# Side-chain swaps in a minibinder for an ACT domain protein

The target is an ACT domain-containing protein from an unclassified Candidatus Bathyarchaeota: MSEKARQPPTITEVVSVGDKYEIRLPESVCKAFEMTPGTRLLLTADPAVGEIVMNVAARPESLLAEARMVIDNHPGAMAKITGKIAEENVNIVMFLLPASAKETISGTMLLDLSKSKKTLRDIEKTISGLDVVKNITTKLL

The starting binder has 65 residues: MPDFDEIIQRLLSAAIASNRSIKIMQNDDNLHVYAPRENADYVKSLFEDSDLRDRIHFYPVERVR

Predicted starting complex, target first:
Amino acid sequence: MSEKARQPPTITEVVSVGDKYEIRLPESVCKAFEMTPGTRLLLTADPAVGEIVMNVAARPESLLAEARMVIDNHPGAMAKITGKIAEENVNIVMFLLPASAKETISGTMLLDLSKSKKTLRDIEKTISGLDVVKNITTKLL
Amino acid sequence: MPDFDEIIQRLLSAAIASNRSIKIMQNDDNLHVYAPRENADYVKSLFEDSDLRDRIHFYPVERVR
């Protein structure tokens, strides 16, 4: 019997921004996404498009960093990048890769450093050393 | 915790090779994959034979954000 045939309904709720820009997530949303206190959400806000998106990102207390990269636009580049990240015991929590017809492409990652023995600065330096990576900037979250 | 590294590499490499957008998210024991609806069959084919396929969820979207 396939449980994959069932599709949960869309949830529509109005939330208000309060003091100090706080919001309260509706209980219906928290239950549907199995959120508990401490659940980490990735908020991606794009003023150019006028959108704010939230995704459930990580366990409580994960050590997260954002990495923005400019990389060579061919499949071998990705194998080198993901392979190096794995060697450093870093977990890829999110990777957003837009389509591009250019020789390079900009990608955005969230990295979980919890199991790595290296600092974000060391990891940034290691990834920056790959010839397929033209630029990388990182930010601890 | 499942190891999705090879699947992630495959998905991202395929997106580059086909010049198409993709987003992946990994939380707890699951991998969530977002790609345009027109790419759904192709993207699913990249992980349908994986022993982790029950932990991989595909979401067809109009735009990858």
């Amino acid at each position: 019997m396939s449980e994959k045939a069932r599709q949960p309904p869309t949830i529509t709720e109005v939330v208000s921004v309060g003091d100090k820009y706080e919001i309260r997530l509706p209980e219906s949303v928290c239950k549907a996404f199995e959120m508990t206190p401490g659940t980490r959400l990735l908020l991606t806000a794009d003023p150019a498009v006028g959108e704010i998106v939230m995704n459930v990102a990580a366990r409580p207390e994960s050590l997260l960093a954002e990495a923005r990269m400019v990389i060579d636009n061919h499949p071998g580049a990705m194998a080198k990048i993901t392979g190096k990240i794995a060697e450093e015991n870093v977990n890829i929590v999110m990777f957003l890769l837009p389509a591009s017809a250019k020789e390079t492409i900009s990608g955005t990652m969230l990295l979980d450093l919890s199991k790595s023995k290296k600092t974000l600065r060391d990891i940034e330096k290691t990834i920056s050393g790959l010839d397929v990576v033209k630029n990388i900037t990182t930010k601890l979250l | 915790m499942p190891d999705f590294d090879e699947i992630i590499q495959r998905l991202l490499s395929a997106a580059i090779a086909s010049n198409r957008s993709i987003k992946i998210m990994q939380n707890d024991d699951n991998l969530h994959v977002y790609a345009p609806r027109e790419n759904a069959d192709y993207v699913k084919s990249l992980f349908e034979d994986s022993d982790l396929r029950d932990r991989i969820h595909f979401y067809p979207v109009e735009r990858v954000r």

The binder's first helix lies against a patch formed by target Pro75, Met78, Ala79, Phe95 and Leu97. Its first strand pairs with the target strand running from Val93 to Leu97. All structures and binding changes here are computed predictions, not laboratory measurements.

Each mutant is made from the best design so far, called the reference, and compared with it. Its swaps carry forward only if it becomes the new reference.

## 1. L12P

Would L12P help or hurt the interaction with the target?

It is predicted to hurt badly. Binder Leu12 rests on target Met78, Phe95 and Leu97, and the mutant has no reliable placement. Proline probably both disrupts the helix and leaves this hydrophobic patch uncovered.

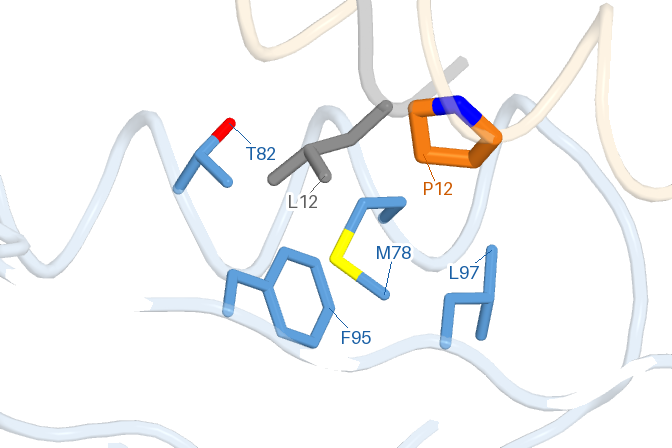
L12P, with the old side chain gray, the new one orange, and target Met78, Thr82, Phe95 and Leu97 blue. In every panel, a dashed line is a polar contact in that particular model; the text follows the consensus of the predictions, so the two can differ.

## 2. I16A, N19D, R53Q and V64T

Would I16A, N19D, R53Q and V64T strengthen the binder's grip?

No, the predicted grip is far weaker, and the binder's position becomes uncertain. In the reference, binder Ile16 touches target Asn73, His74, Pro75, Met78 and Leu97, while binder Asn19 hydrogen-bonds to the backbone of target Ser100. Binder Arg53 and Val64 make little or no contact, so the first two swaps are the likelier causes.

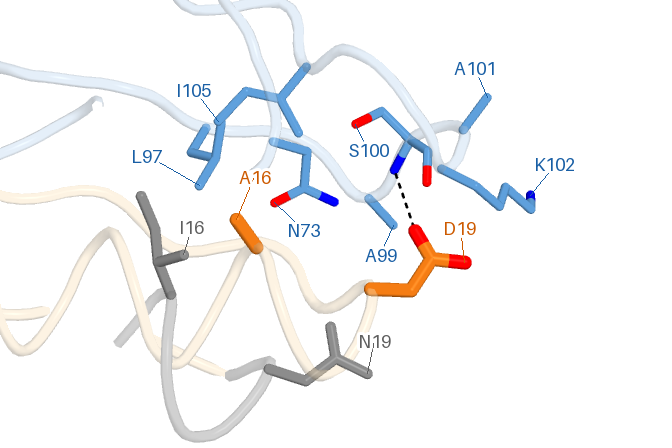
I16A and N19D near target Asn73, Leu97 and Ser100.

## 3. N27M

What is the expected binding outcome of N27M?

It is likely comparable to the reference. Binder Asn27, in the first strand, has no stable partner on the target, and methionine only grazes target Asn55 and Val56. The longer side chain seems to bury too little surface to matter.

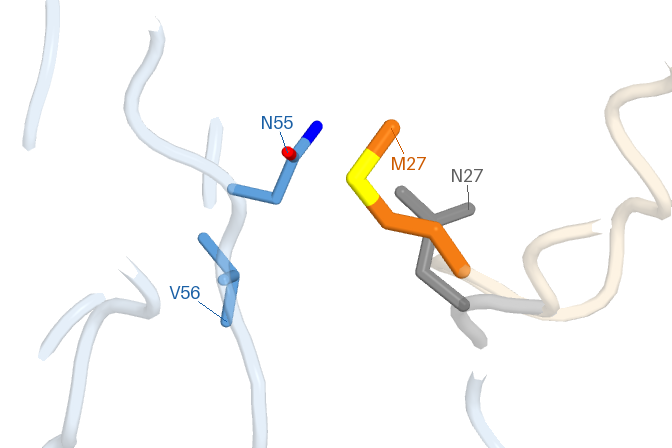
N27M beside target Asn55 and Val56, with the old binder laid onto the new pose.

## 4. Q9F, L12E, I24T and M25Q

Would Q9F, L12E, I24T and M25Q help or hurt?

They hurt greatly in the prediction, which yields no dependable complex. Phenylalanine cannot reproduce the side-chain hydrogen bond from binder Gln9 to target Thr82. The other swaps put charged or polar groups where binder Leu12, Ile24 and Met25 cover target Met78, Met94, Phe95 and Leu97. Losing that hydrophobic cover is a plausible cause, though no single swap can be blamed.

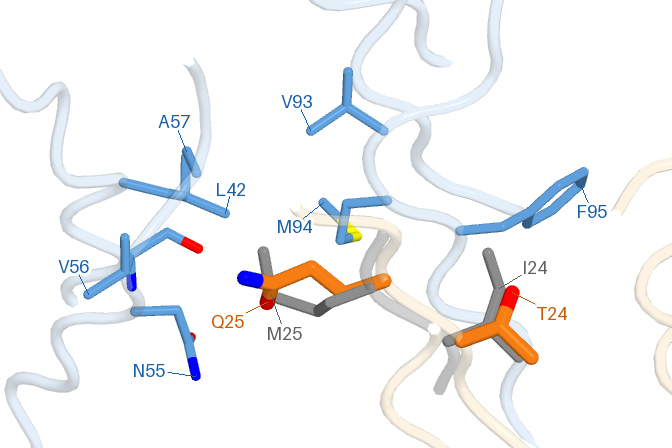
M25Q and I24T near target Asn55, Met94 and Phe95, with the mutant laid onto the earlier pose.

## 5. Q9V, S13Y, A17R and D29V

Would Q9V, S13Y, A17R and D29V tighten the binder's hold?

No, the computed hold is much weaker, with no convincing bound arrangement. In the reference helix, Gln9 meets target Ala79 and Thr82, while the small binder residues Ser13 and Ala17 lie by target Pro75. Tyrosine and arginine may crowd that face, and valine gives up a hydrogen-bonding group. Binder Asp29, in a loop, has no lasting contact to lose.

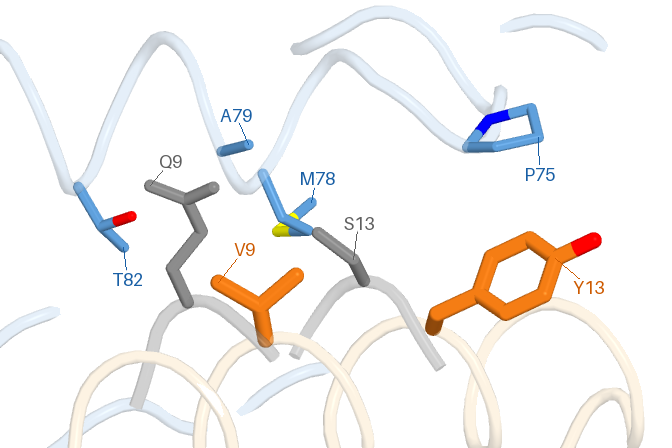
S13Y and Q9V near target Pro75, Ala79 and Thr82.

## 6. I22Y

How is I22Y expected to bind relative to the reference?

Binding is likely impaired. Binder Ile22 holds target Leu97 through both a backbone hydrogen bond and side-chain packing. Tyrosine keeps the bond but loses the packing, perhaps because its flat ring fits less well than a branched chain. A new hydrogen bond from binder Ser21 to the backbone of target Ala99 does not compensate.

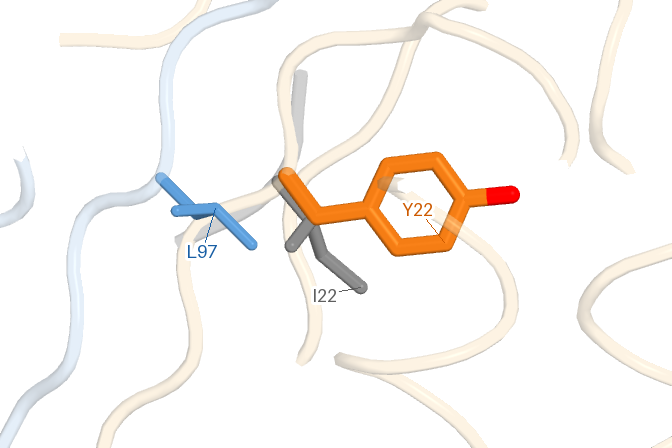
I22Y beside target Leu97.

## 7. I16Q

Would I16Q help or hurt the interaction?

It is predicted to help, and this mutant becomes the reference. Where binder Ile16 offers only packing, glutamine reaches from the helix to hydrogen-bond with the backbone of target Asp72, His74 and Met78, while still touching Asn73 and Met78. Binder Gln9 also gains a bond to the backbone of target Ala79.

Satisfying these backbone groups appears to outweigh some lost packing, including that of binder Leu12 on target Leu97 and binder Ser13 on target Pro75.

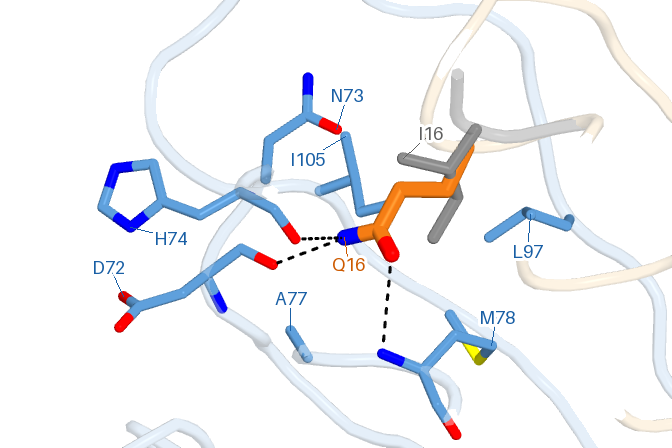
I16Q among target Asp72, Asn73, His74 and Met78.

## 8. S21F

Would S21F strengthen the grip?

No, it weakens the modelled grip. Binder Ser21, in the loop before the strand, nestles against target Pro98 and Ala99, whereas phenylalanine lies on target Leu96. Binder Asn19 and Gln16 lose their bonds to the backbone of target Ser100 and Met78, respectively, suggesting that the ring unsettles its neighbors.

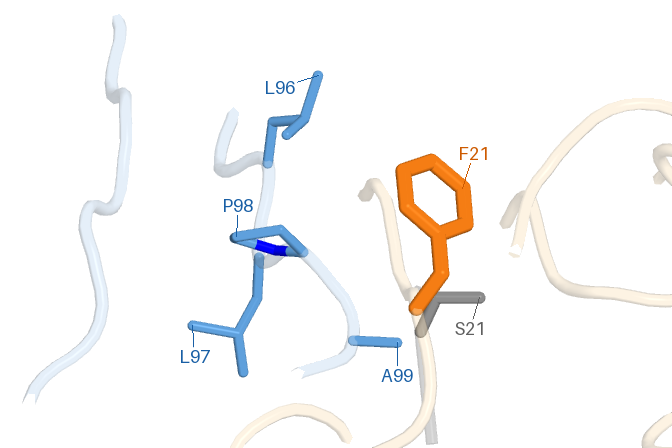
S21F near target Leu96, Pro98 and Ala99.

## 9. I22Q

What binding outcome is expected from I22Q?

It is likely worse than the reference. Like tyrosine, glutamine at this binder position preserves the backbone bond to target Leu97 but loses the packing against it. Strand pairing alone is apparently only part of what isoleucine contributes.

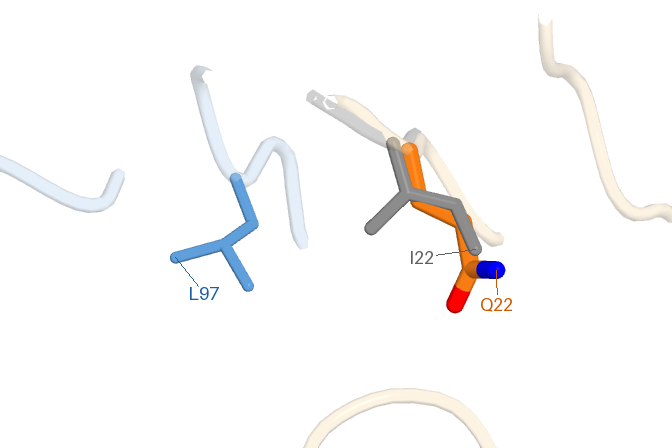
I22Q beside target Leu97.

## 10. R20I, M25K, Q26N and E38K

Would R20I, M25K, Q26N and E38K help or hurt?

Together they are predicted to help, and all four enter the reference. In the binder strand, Lys25 keeps methionine's contact with target Met94 but not Asn55. Binder Asn26 retains the backbone pairing with target Val93 but lacks glutamine's bonds to target Asn91 and Ile92. Binder loop positions 20 and 38 still make little or no contact.

Along the helix, binder Asp5 gains contact with target Ala86, binder Leu12 regains target Leu97, and binder Ser13 bonds to the backbone of target Ala79, although binder Gln9 loses its bond to target Thr82. The helix may sit better, but these mixed changes do not single out a cause.

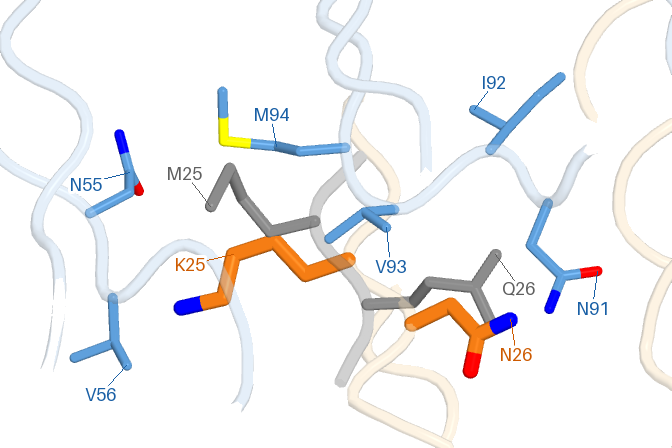
M25K and Q26N near target Asn55, Asn91, Val93 and Met94.

## 11. Q9K and N27V

Would Q9K and N27V give a firmer hold?

No, predicted binding stays roughly where it is, and the reference stands. Binder Lys9 lies against target Ala79 and Thr82 without glutamine's bond to the Ala79 backbone, perhaps an even trade. Binder Val27 merely brushes target Val93, little change from the unengaged asparagine.

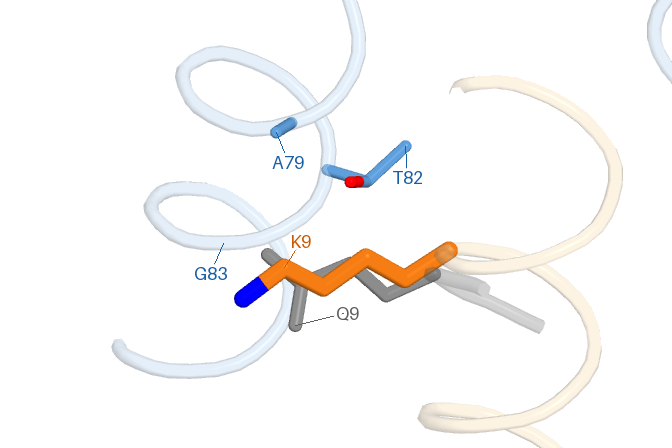
Q9K near target Ala79, Thr82 and Gly83.

## 12. K23D and R63K

How are K23D and R63K expected to affect binding?

It is likely to be severely impaired. Binder Asp23 touches target Leu96 as lysine does, but neighboring binder Ile24 loses target Met94, and new helix contacts with target Ile92 and Ala79 bring no rescue. Binder position 63 loses only a faint contact with target Val49. Aspartate is the likelier culprit, since it suits strands poorly and holds its charge close to a hydrophobic surface.

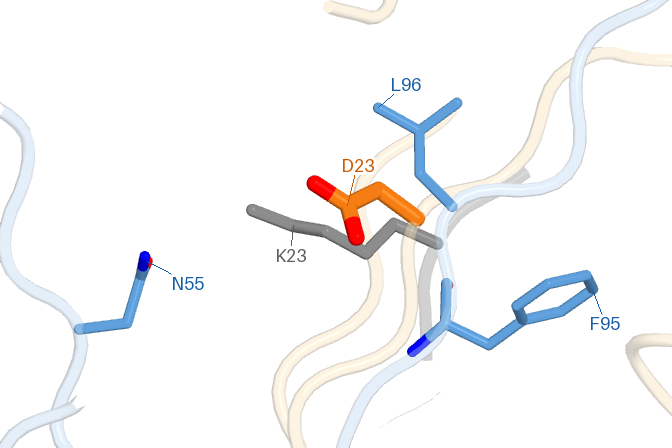
K23D near target Asn55, Phe95 and Leu96.

## 13. I22F and R65N

Would I22F and R65N help or hurt?

They hurt the predicted interaction considerably. Binder Phe22 keeps the backbone bond to target Leu97 but loses the packing, so hydrophobicity alone seems insufficient here. At the binder's tail, Asn65 gives up arginine's salt bridge to target Glu51. The helix loses contacts too, including binder Leu12 with target Leu97, and either swap could contribute.

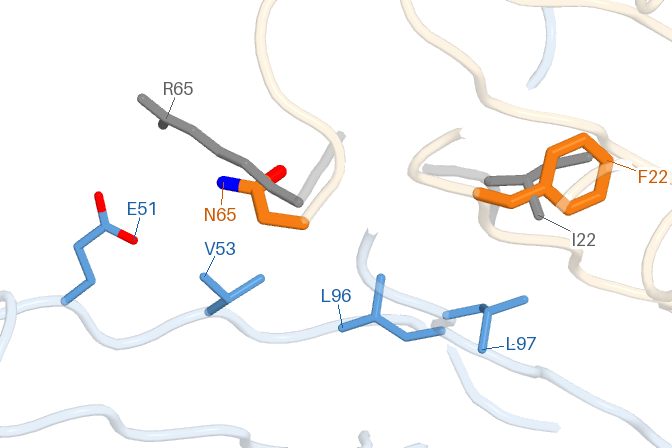
I22F and R65N near target Glu51, Val53, Leu96 and Leu97.

## 14. K23L and N27V

Would K23L and N27V strengthen the grip?

Yes, predicted binding is stronger, and both swaps join the reference. Binder Leu23 covers target Met94 as well as Leu96, where lysine reaches only Leu96. Binder Val27 settles on target Asn55 and Ala57, which asparagine leaves free. Between them, binder Lys25 gains packing on target Leu42 and a hydrogen bond to Thr44, while the helix sheds some contacts.

The strand probably matches this hydrophobic surface better. N27V brings no gain alongside Q9K, which hints at a role for Leu23, but neither swap is tested alone.

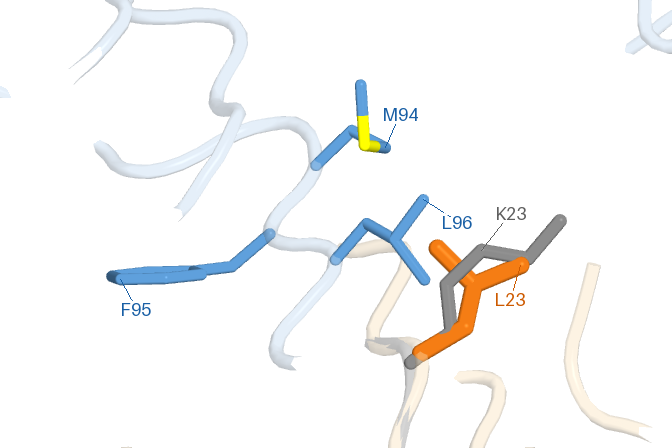
K23L beside target Met94, Phe95 and Leu96, with the old binder laid onto the new pose.

## 15. L12E and R65K

What is the expected outcome of L12E and R65K?

Binding is likely far poorer than in the reference. The binder shifts, and its Glu12 bonds to the target backbone from Gly76 to Ala79 while losing leucine's contact with Phe95. Binder Gln16 loses its own bonds to target Asp72 and Met78, and binder Lys65 lacks the salt bridge that the reference's Arg65 now makes with target Asp46. The new hydrogen bonds probably cannot repay these losses and the cost of burying a charge.

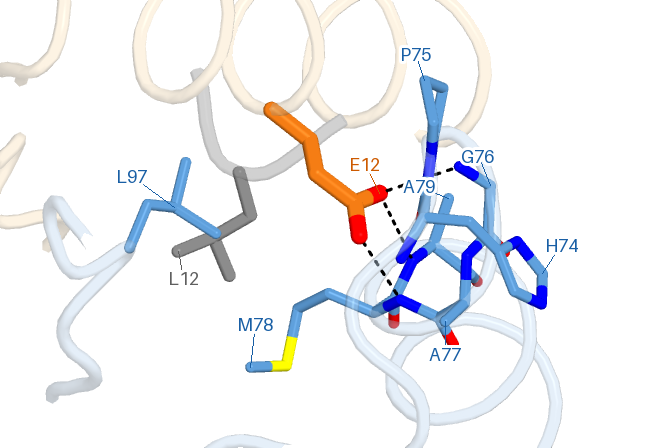
L12E near target Gly76, Ala77, Met78, Ala79 and Leu97.

## 16. Q16K and N39D

Would Q16K and N39D help or hurt?

They are expected to hurt a great deal. Binder Lys16 bonds to target Asn73 and touches Ile105, abandoning glutamine's bonds to the backbone of target Asp72 and Met78. Binder position 39 makes no regular contact either way, so suspicion falls on lysine, which can donate hydrogen bonds but, unlike an amide, cannot accept them.

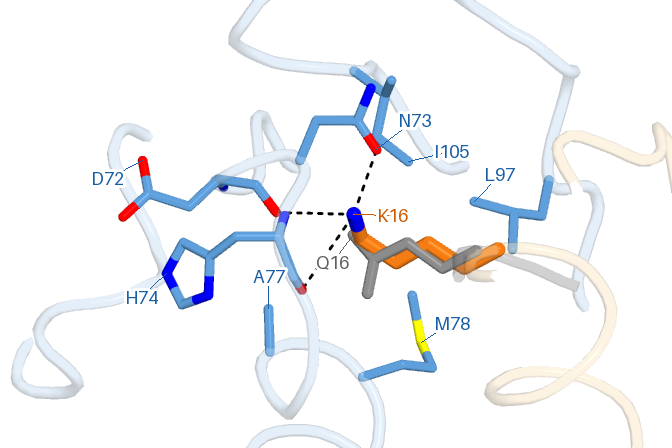
Q16K among target Asp72, Asn73, Met78 and Ile105.

## What does this target want from a binder?

The best design is mutant 14, which carries I16Q, R20I, K23L, M25K, Q26N, N27V and E38K and is predicted to bind far better than the start, with a confidently modelled interface.

Its sequence is: MPDFDEIIQRLLSAAQASNISILIKNVDDNLHVYAPRKNADYVKSLFEDSDLRDRIHFYPVERVR

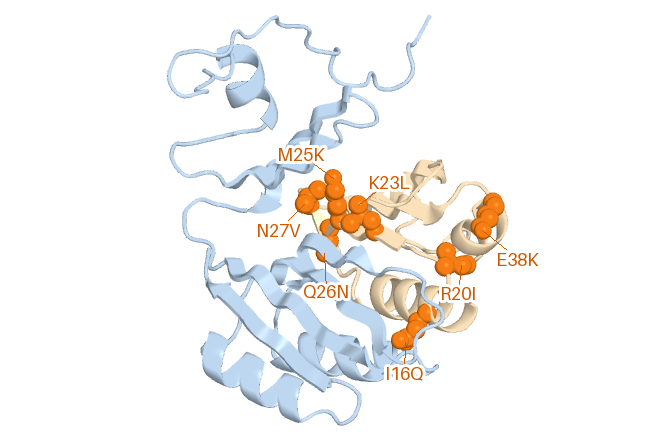
The final complex, with the target pale blue, the binder pale orange and side chains that differ from the start as orange spheres.

On the binder's helix, the predictions favor leucine at 12 against target Met78, Phe95 and Leu97, and glutamine at 16 to bond with the target backbone. Binder Gln9 and the small Ser13 add bonds to target Ala79.

On the binder's strand, they favor backbone pairing through positions 22, 24 and 26, with isoleucine at 22 to fit target Leu97. Leucine at 23 and valine at 27 are favored as a pair, and Lys25 and Asn26 as part of a larger set. The best design also keeps a small serine at 21 and a salt-bridging arginine at 65.

The predictions argue against proline at binder position 12, a bulky ring at 21, and aromatic or polar replacements at 22. Less certainly, because the evidence comes from combined swaps, they also disfavor acidic residues at 12 or 23 and alanine or lysine at 16.